The target is a thioredoxin-like fold domain-containing protein from Gammaproteobacteria, and the sequence used may represent one domain of it. The binding site spans two helical stretches, one near the C-terminus, and the loops beside them. The binder is a nanobody (VHH), numbered sequentially along its chain rather than by an antibody scheme. All structures and changes in binding described here come from computation, not measurement.

Target sequence: MSDLIEIYSASHCPHCSAATERIRDWLADVDFELQRHNVLDDIDRAVVLGIRQTPALVINGRLVHQGPITEKHLQRLLTQQPWRD

Starting nanobody: QVQLVESVGGLVQPGDSLRLSCAASGPNFRSLIMAWFRQVPGKEREFVSHILGSRFTGYADSVEGRFTISRDSAKRTVYLQMNTLAPEDTAAYYCAAIRPFTGPYLGEEDVLSWGQGTLVTVSS

Predicted starting complex, target first:
């Protein structure tokens, strides 16, 4: 099974579409499944995940980031930077 | 599980270059972090470099600028180009496959598979 990356957005999040496209481009040659979700479509799940800001990034069911994201931040999340000195 | 086989290492002189390769077989190659570690006898194995996809690379401070990790997904092979080798680089080098997102802390326990190891000796 591929790892699952979910991007949570809201209807009033003008930067969420751009964030989704940037993440798709950054992950183009990695076999992750990428899905976009609207927080308002499942508010209970958003609360359980702890989402308080969009865009929010959920990887394999765990909230790993919320708010604006950069390529460097995504790199840290994917590799968990335990190998940096 | 993925299985890993490293190329033959070598004996080289300081300042020389050497390229290691690691052939992978098994599932999920494109979704795994591929990494190189090294071990001087009597010391703990230490991280050298990693790659996820083609663009997410990282290096230990001691090798950054001298070593380059890359991969060829069609050949299912990861490479470590080692330039400007010094006696301090003498070690057994191991290829490793690591599952991303194993938790907030990563260590050797997160490695799914190790290669057999290959010796690189840089004479002094």
């Amino acid at each position: 099974m591929s790892d699952l990356i979910e991007i949570y957005s809201a209807s009033h999040c003008p930067h969420c579409s751009a964030a989704t496209e940037r993440i798709r481009d950054w992950l183009a040659d990695v076999d992750f499944e990428l899905q976009r979700h609207n927080v308002l479509d499942d508010i209970d799940r958003a609360v359980v995940l702890g989402i308080r800001q969009t865009p929010a990034l959920v990887i394999n069911g765990r909230l790993v980031h919320q708010g604006p994201i950069t390529e460097k931040h995504l790199q840290r999340l994917l590799t968990q930077q335990p190998w940096r000195d | 599980q993925v299985q890993l086989v490293e190329s033959v290492g070598g004996l080289v002189q300081p300042g020389d270059s050497l390229r290691l390769s690691c052939a992978a077989s098994g599932p999920n190659f494109r979704s795994l972090i591929m990494a190189w570690f090294r071990q001087v006898p009597g010391k703990e194995r230490e991280f050298v470099s990693h790659i996820l996809g083609s663009r997410f690379t990282g290096y230990a401070d001691s090798v950054e600028g001298r070593f380059t990790i890359s991969r060829d997904s069609a050949k299912r092979t990861v490479y470590l180009q080692m330039n400007t080798l010094a006696p301090e680089d003498t070690a057994a080098y191991y290829c490793a496959a690591i599952r991303p997102f194993t938790g907030p802390y990563l260590g050797e326990e997160d490695v799914l598979s190790w290669g057999q190891g290959t010796l690189v000796t840089v004479s002094s």

In the starting model, CDR1 meets target Asp29 and Asp31, CDR2 covers a patch that includes target Trp26, Gln75 and Leu78, and CDR3 reaches toward the target's C-terminal tail.

## Candidate 1: T57I + T102R + G103S

The T57I + T102R + G103S variant is predicted to bind more strongly than the starting design. In CDR2, Ile57 keeps the hydrogen bond that Thr57 makes to target Gln75, which uses the binder's backbone and so needs no hydroxyl. In CDR3, Arg102 grazes target Leu77 instead of Gln80, and Ser103 only brushes target Arg62. These contacts do not explain the gain, and no single replacement can be credited. All three are carried forward.

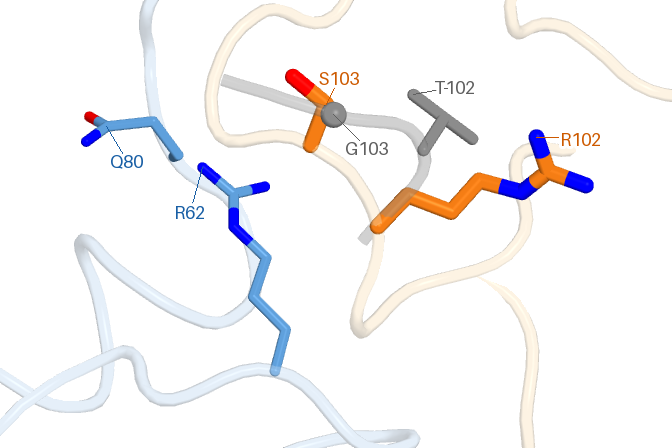
T102R and G103S near target Arg62 and Gln80, with old side chains in gray, new ones in orange and target residues in blue. In every panel, a dashed line is a polar contact in that particular model; some don't hold up in repeat predictions, and the text doesn't count them.

## Candidate 2: L52N

Versus the best design so far, L52N is predicted to bind far worse. Leu52 in CDR2 rests against target Val30, Leu78 and Thr79, whereas the asparagine variant cannot be placed reliably on the target. A polar amide is probably a poor substitute on this largely nonpolar surface, where it would shed water with few hydrogen bonds in return. Leu52 is retained.

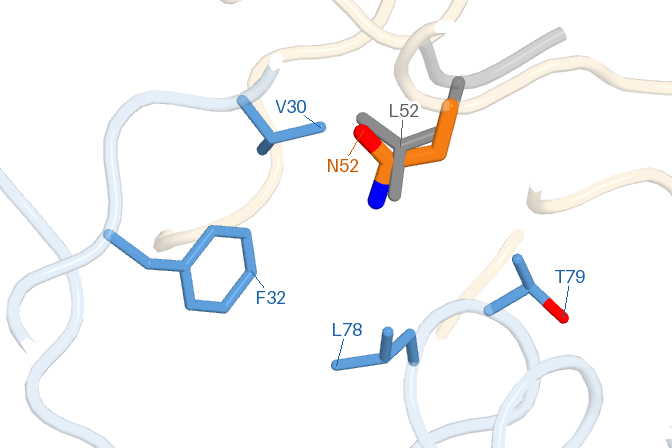
L52N with target Val30, Phe32, Leu78 and Thr79.

## Candidate 3: H50Y

When H50Y is introduced, the modelled complex is tighter. His50 in CDR2 lies against target Thr79 and hydrogen-bonds to it. Tyr50 keeps the packing but bonds to target Gln75 instead, suggesting that the longer aromatic side chain can cover one helix residue while reaching another with its hydroxyl. Binder Ser31 and Pro100 also come into contact with target Phe32. H50Y joins the best design so far.

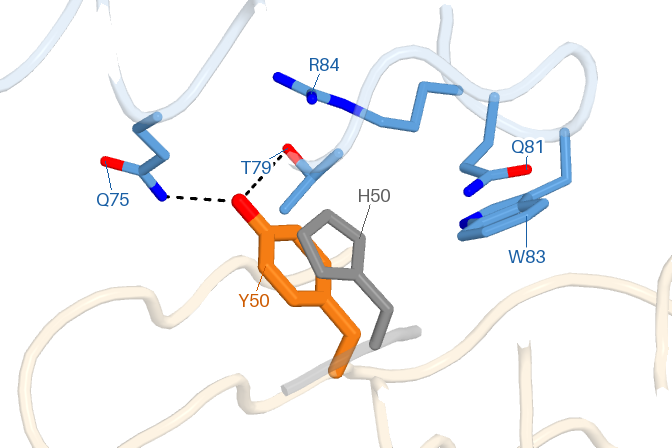
H50Y with target Gln75, Thr79, Gln81, Trp83 and Arg84.

## Candidate 4: S31L + S54T + F56M

S31L + S54T + F56M weakens predicted binding to the target. In CDR1, Leu31 keeps contact with target Asp31 but exchanges Phe32 for Ser2. In CDR2, Thr54 gives up the serine's contacts with target Asp29 for a backbone bond with Ala28, and Met56 touches target Leu74 instead of Leu27. The binder shifts, gaining salt bridges to target Asp29 but losing the bond from its Tyr50 to target Gln75. The cost cannot be assigned to one replacement, and none is kept.

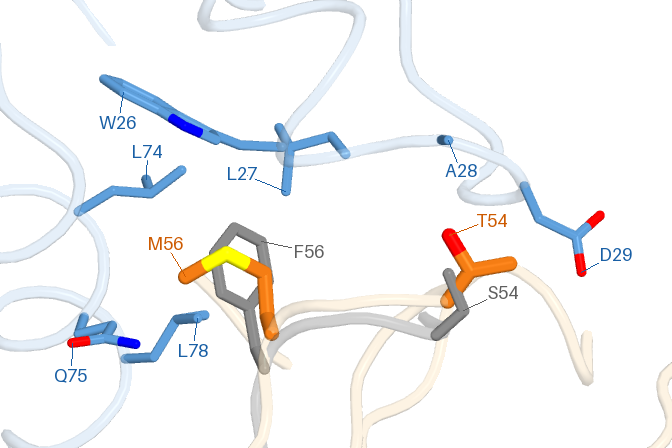
F56M and S54T with target residues including Trp26, Ala28, Asp29, Gln75 and Leu78.

## Candidate 5: R55H

Predicted binding of the R55H variant is far weaker than that of the best design so far. Arg55 in CDR2 lies against target Trp26 and forms a salt bridge with target Glu71. With histidine, which is shorter and mostly neutral, no dependable binding arrangement emerges. At this stage the design may rely on that bridge to hold its position, and Arg55 stays.

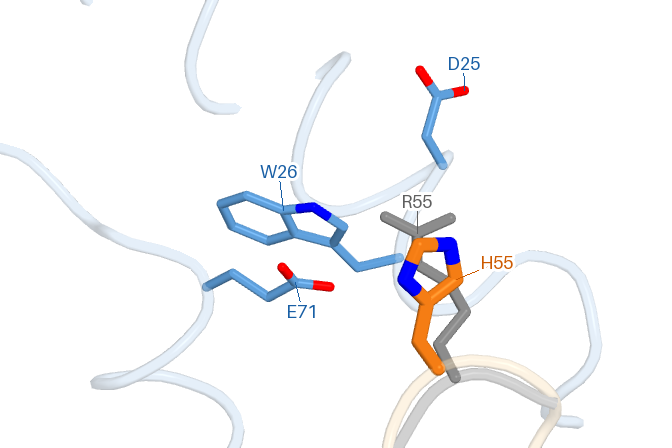
R55H with target Asp25, Trp26 and Glu71.

## Candidate 6: G107T

Compared with the best design so far, G107T is expected to bind worse. Neither glycine nor threonine at this CDR3 position makes lasting contact with the target, so the interface offers no explanation. A β-branched side chain might restrict the loop's shape, but this is conjecture. Gly107 is retained.

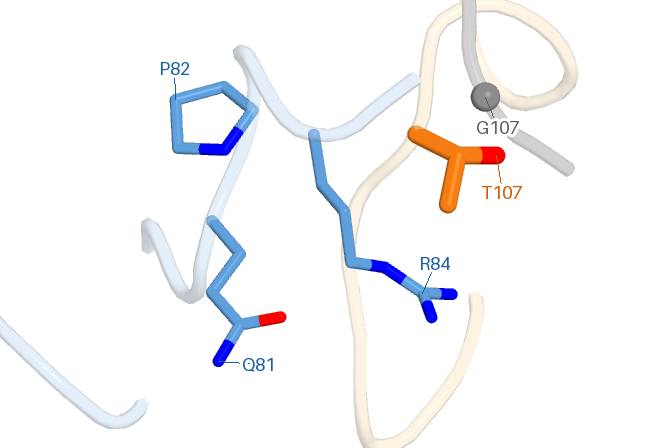
G107T with target Gln81, Pro82 and Arg84.

## Candidate 7: S54L + L106Q

With S54L + L106Q, the computed complex is tighter. Leu54 in CDR2 still lies against target Asp29, although it cannot make the serine's side-chain hydrogen bond, which therefore appears dispensable. CDR3 position 106 has no persistent target contact as either leucine or glutamine. The contacts do not reveal which replacement helps, and both are carried forward.

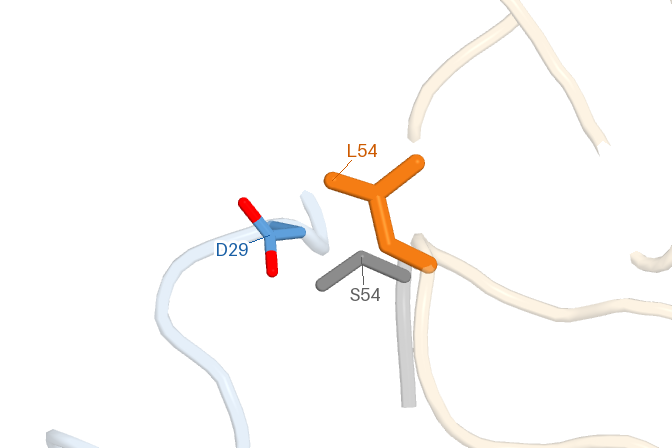
S54L beside target Asp29.

## Candidate 8: P100R

P100R is predicted to strengthen binding. Pro100 in CDR3 touches target Phe32, whereas Arg100, in a shifted binding orientation, engages the target's C-terminal tail. It hydrogen-bonds to the backbone of Gln80 and Gln81, lies against these residues and Arg84, and forms a salt bridge with Asp85. A long, positive hydrogen-bond donor plausibly suits this combination of backbone carbonyls and a carboxylate. Binder Arg99 also gains a bond to target Gln81, and binder Lys75 reaches target Asp29. P100R is adopted.

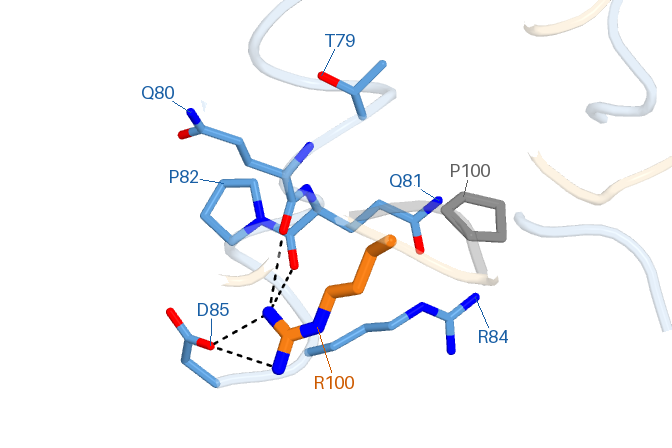
P100R with target Thr79 to Pro82, Arg84 and Asp85, with the old binder laid onto the new pose.

## Candidate 9: R55H + F101L

The R55H + F101L variant has weaker predicted binding than the best design so far. His55 stays against target Trp26 but lacks the salt bridge to Glu71. In CDR3, Leu101 preserves the phenylalanine's backbone bond with target Thr79 and adds packing against it. At target Asp29, binder Arg71 and Ser73 take over from binder Lys75. The missing bridge may contribute to the decline, though the two replacements are not separated here. Neither is kept.

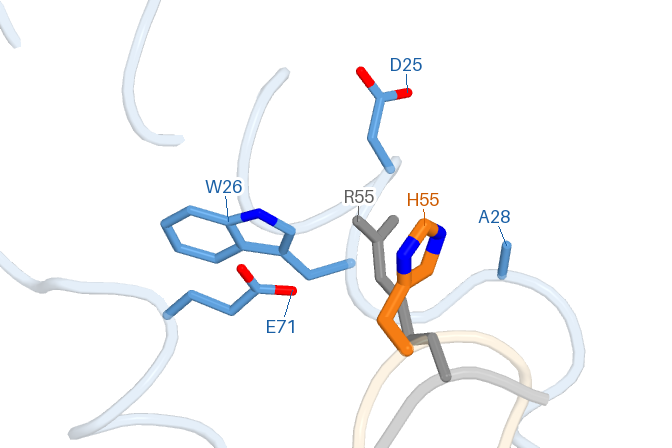
R55H with target Asp25, Trp26, Ala28 and Glu71.

## Candidate 10: R100D

Relative to the best design so far, R100D is computed to bind far worse. The arginine's hydrogen bonds to the target's tail and its salt bridge with Asp85 disappear, and Asp100 only skims target Leu78 and Gln81 as the binder moves. A short, negative side chain cannot donate these bonds and is likely repelled by Asp85, which supports the interpretation of P100R. Arg100 stays.

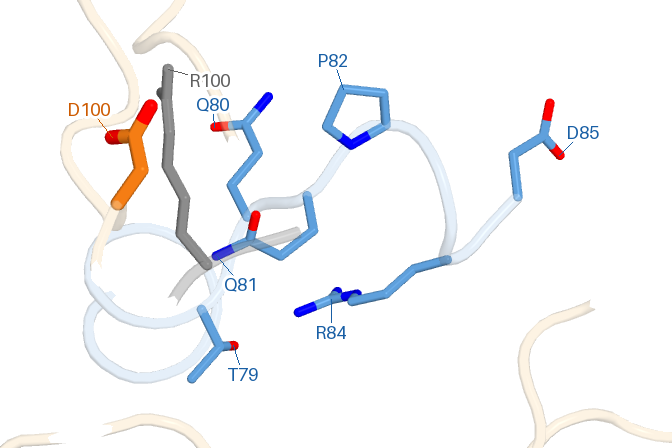
R100D with target Thr79 to Pro82, Arg84 and Asp85.

## Candidate 11: R55H + G58N + F101L

When R55H + G58N + F101L is introduced, the predicted complex is tighter. As in candidate 9, His55 keeps target Trp26 without the Glu71 bridge, and Leu101 packs against target Thr79. Asn58 in CDR2, like the glycine, hardly touches target Gln75. Elsewhere, binder Leu54 gains packing and a backbone bond with target Ala28, and binder Arg30 settles against target Asp31.

G58N is the only difference from candidate 9, so it accounts for the reversal in this background. Its own contacts do not explain why, and it may act through the shape of CDR2. The Glu71 bridge is thus not required in every context. All three replacements are carried forward.

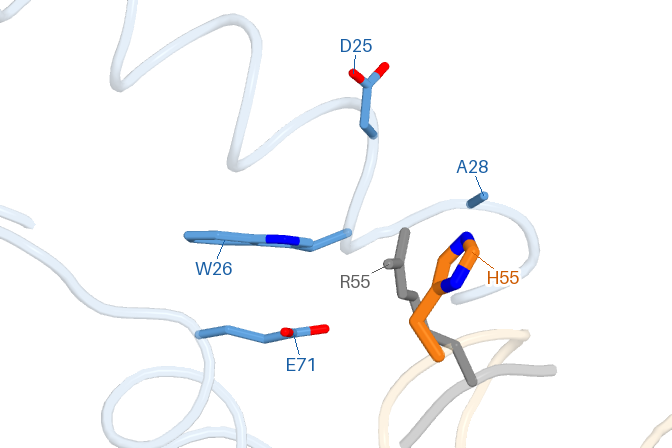
R55H with target Asp25, Trp26, Ala28 and Glu71.

## Candidate 12: R30K + I33L + G53R

R30K + I33L + G53R greatly weakens predicted binding, leaving no trustworthy model of the complex. Beforehand, CDR1 Arg30 forms a salt bridge with target Asp31, Ile33 rests on target Thr79, and CDR2 Gly53 lies just within reach of target Ala28 to Val30. The CDR1 replacements are chemically mild, so crowding by Arg53 is a plausible cause, but it is not tested alone. All three are discarded.

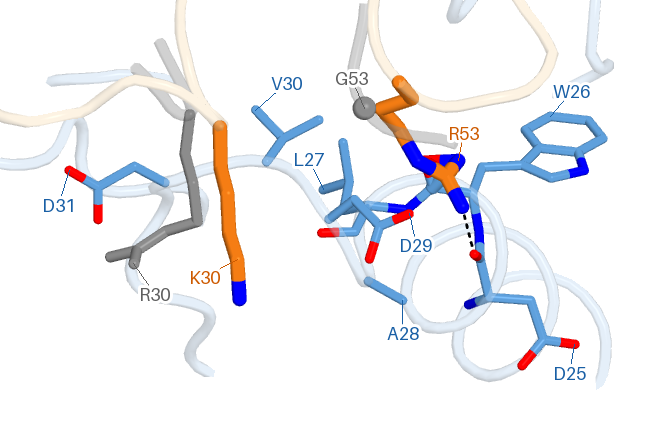
G53R and R30K with target Asp25 to Asp31.

## Candidate 13: G107R

Predicted binding of the G107R variant is on par with that of the best design so far. Like glycine, Arg107 has no sustained contact with the target. Its tolerance suggests that the earlier loss with threonine does not reflect a strict need for glycine, although the backgrounds differ. Gly107 remains.

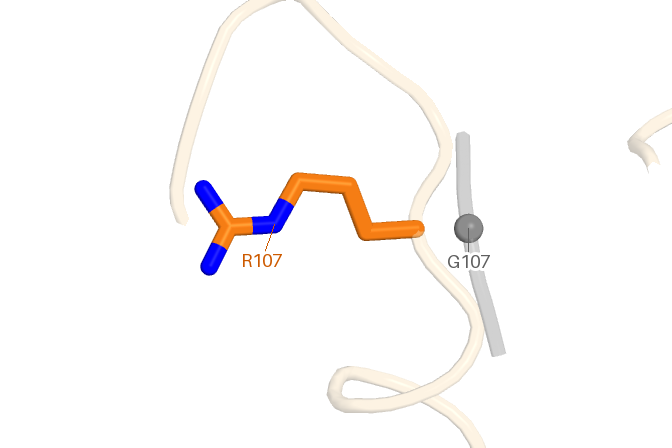
G107R, with no target residue close enough to be drawn.

## Candidate 14: R30E + F56L + I57D

Versus the best design so far, R30E + F56L + I57D is expected to bind far worse, and its placement on the target is uncertain. Glu30 puts a negative charge where arginine pairs with target Asp31. Leu56 reduces a side chain that touches target Trp26, Val30, Glu71, Leu74, Gln75 and Leu78. Asp57 adds another charge beside the backbone bond to target Gln75. Any of these could contribute, and none is kept.

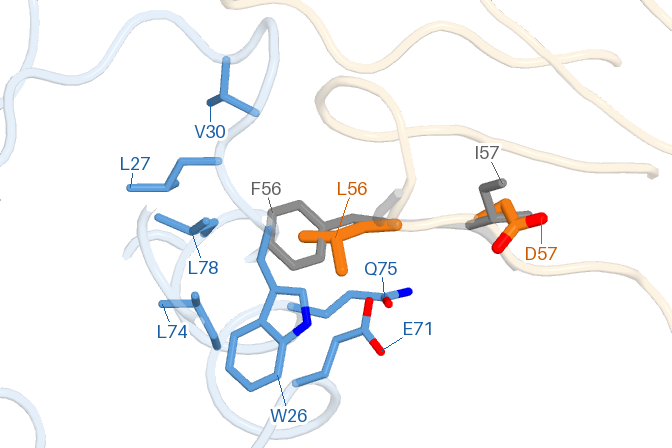
F56L and I57D with target residues including Trp26, Val30, Gln75 and Leu78, with the variant laid onto the earlier design's pose.

## Candidate 15: Y50R

With Y50R, the modelled complex is weaker. Tyr50 bonds to target Gln75 and covers Thr79, whereas Arg50 makes no stable target contact. Binder Asn58 gains a hydrogen bond to Gln75, but binder Ile57 loses its own. Since histidine and tyrosine both pack against Thr79, a ring seems to fit here better than a flexible, charged chain. Tyr50 is retained.

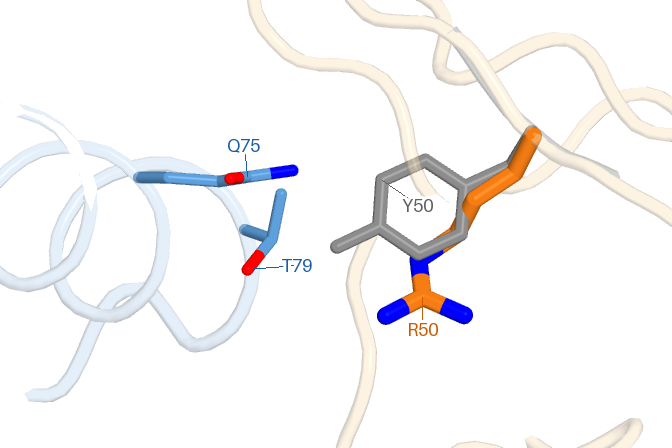
Y50R with target Gln75 and Thr79.

## Candidate 16: F56L

F56L weakens computed binding to the target. Leu56 keeps target Trp26, Gln75 and Leu78 and adds Thr79, but no longer reaches Val30, Glu71 or Leu74. Neighbouring CDR2 contacts rearrange, and binder Leu52 loses target Leu78. Hydrophobicity alone appears insufficient, and the broad aromatic ring probably fills this surface better. The loss is smaller than in candidate 14, suggesting that R30E, I57D or both add to the cost there. Phe56 stays.

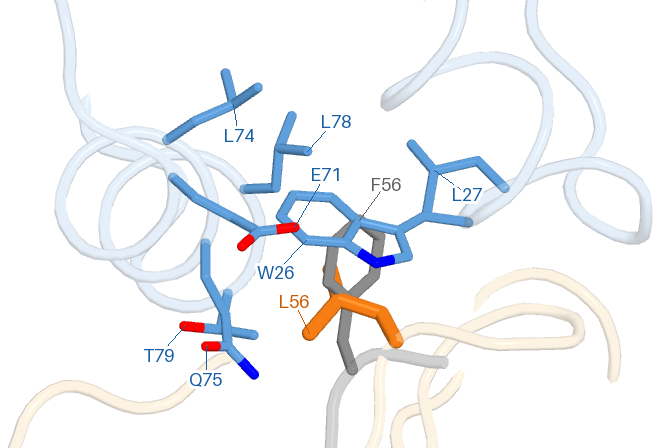
F56L with target residues including Trp26, Glu71, Leu74, Gln75 and Leu78.

## The overall best design

Candidate 11 is the best design overall, with a confidently modelled interface and far stronger predicted binding than the starting nanobody. It carries H50Y + S54L + R55H + T57I + G58N + P100R + F101L + T102R + G103S + L106Q.

Final nanobody: QVQLVESVGGLVQPGDSLRLSCAASGPNFRSLIMAWFRQVPGKEREFVSYILGLHFINYADSVEGRFTISRDSAKRTVYLQMNTLAPEDTAAYYCAAIRRLRSPYQGEEDVLSWGQGTLVTVSS

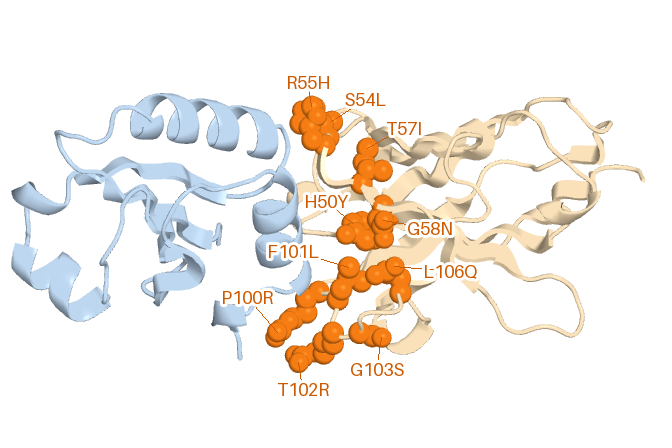
The whole final complex, with the target in pale blue, the binder in pale orange and side chains that differ from the start as orange spheres.

## What the target wants from a binder

The predictions favor a nonpolar CDR2 core over target Trp26, Val30, Leu74 and Leu78, with aromatic Phe56 and aliphatic Leu52. Beside it they favor Tyr50, whose ring covers target Thr79 while its hydroxyl bonds to Gln75. In CDR3 they favor a long, positive donor at position 100, where arginine engages the target's Gln80 and Gln81 backbone and Asp85.

The final model also pairs binder Arg30 with target Asp31, and framework Arg71 and Ser73 with target Asp29. Binder positions 54, 57, 99 and 101 supply backbone hydrogen bonds, although the individual value of these contacts is not established. Position 55 lies against target Trp26, and histidine is favored over arginine there only in the variant that also carries Asn58 and Leu101.

The predictions argue against a polar amide at binder position 52, a smaller aliphatic side chain at 56, arginine at 50 and a negative charge at 100. Position 107 offers no gain from either replacement tried. Charge reversal at 30, bulk at 53 and an acid at 57 warrant caution, but each appears only in combination with other replacements.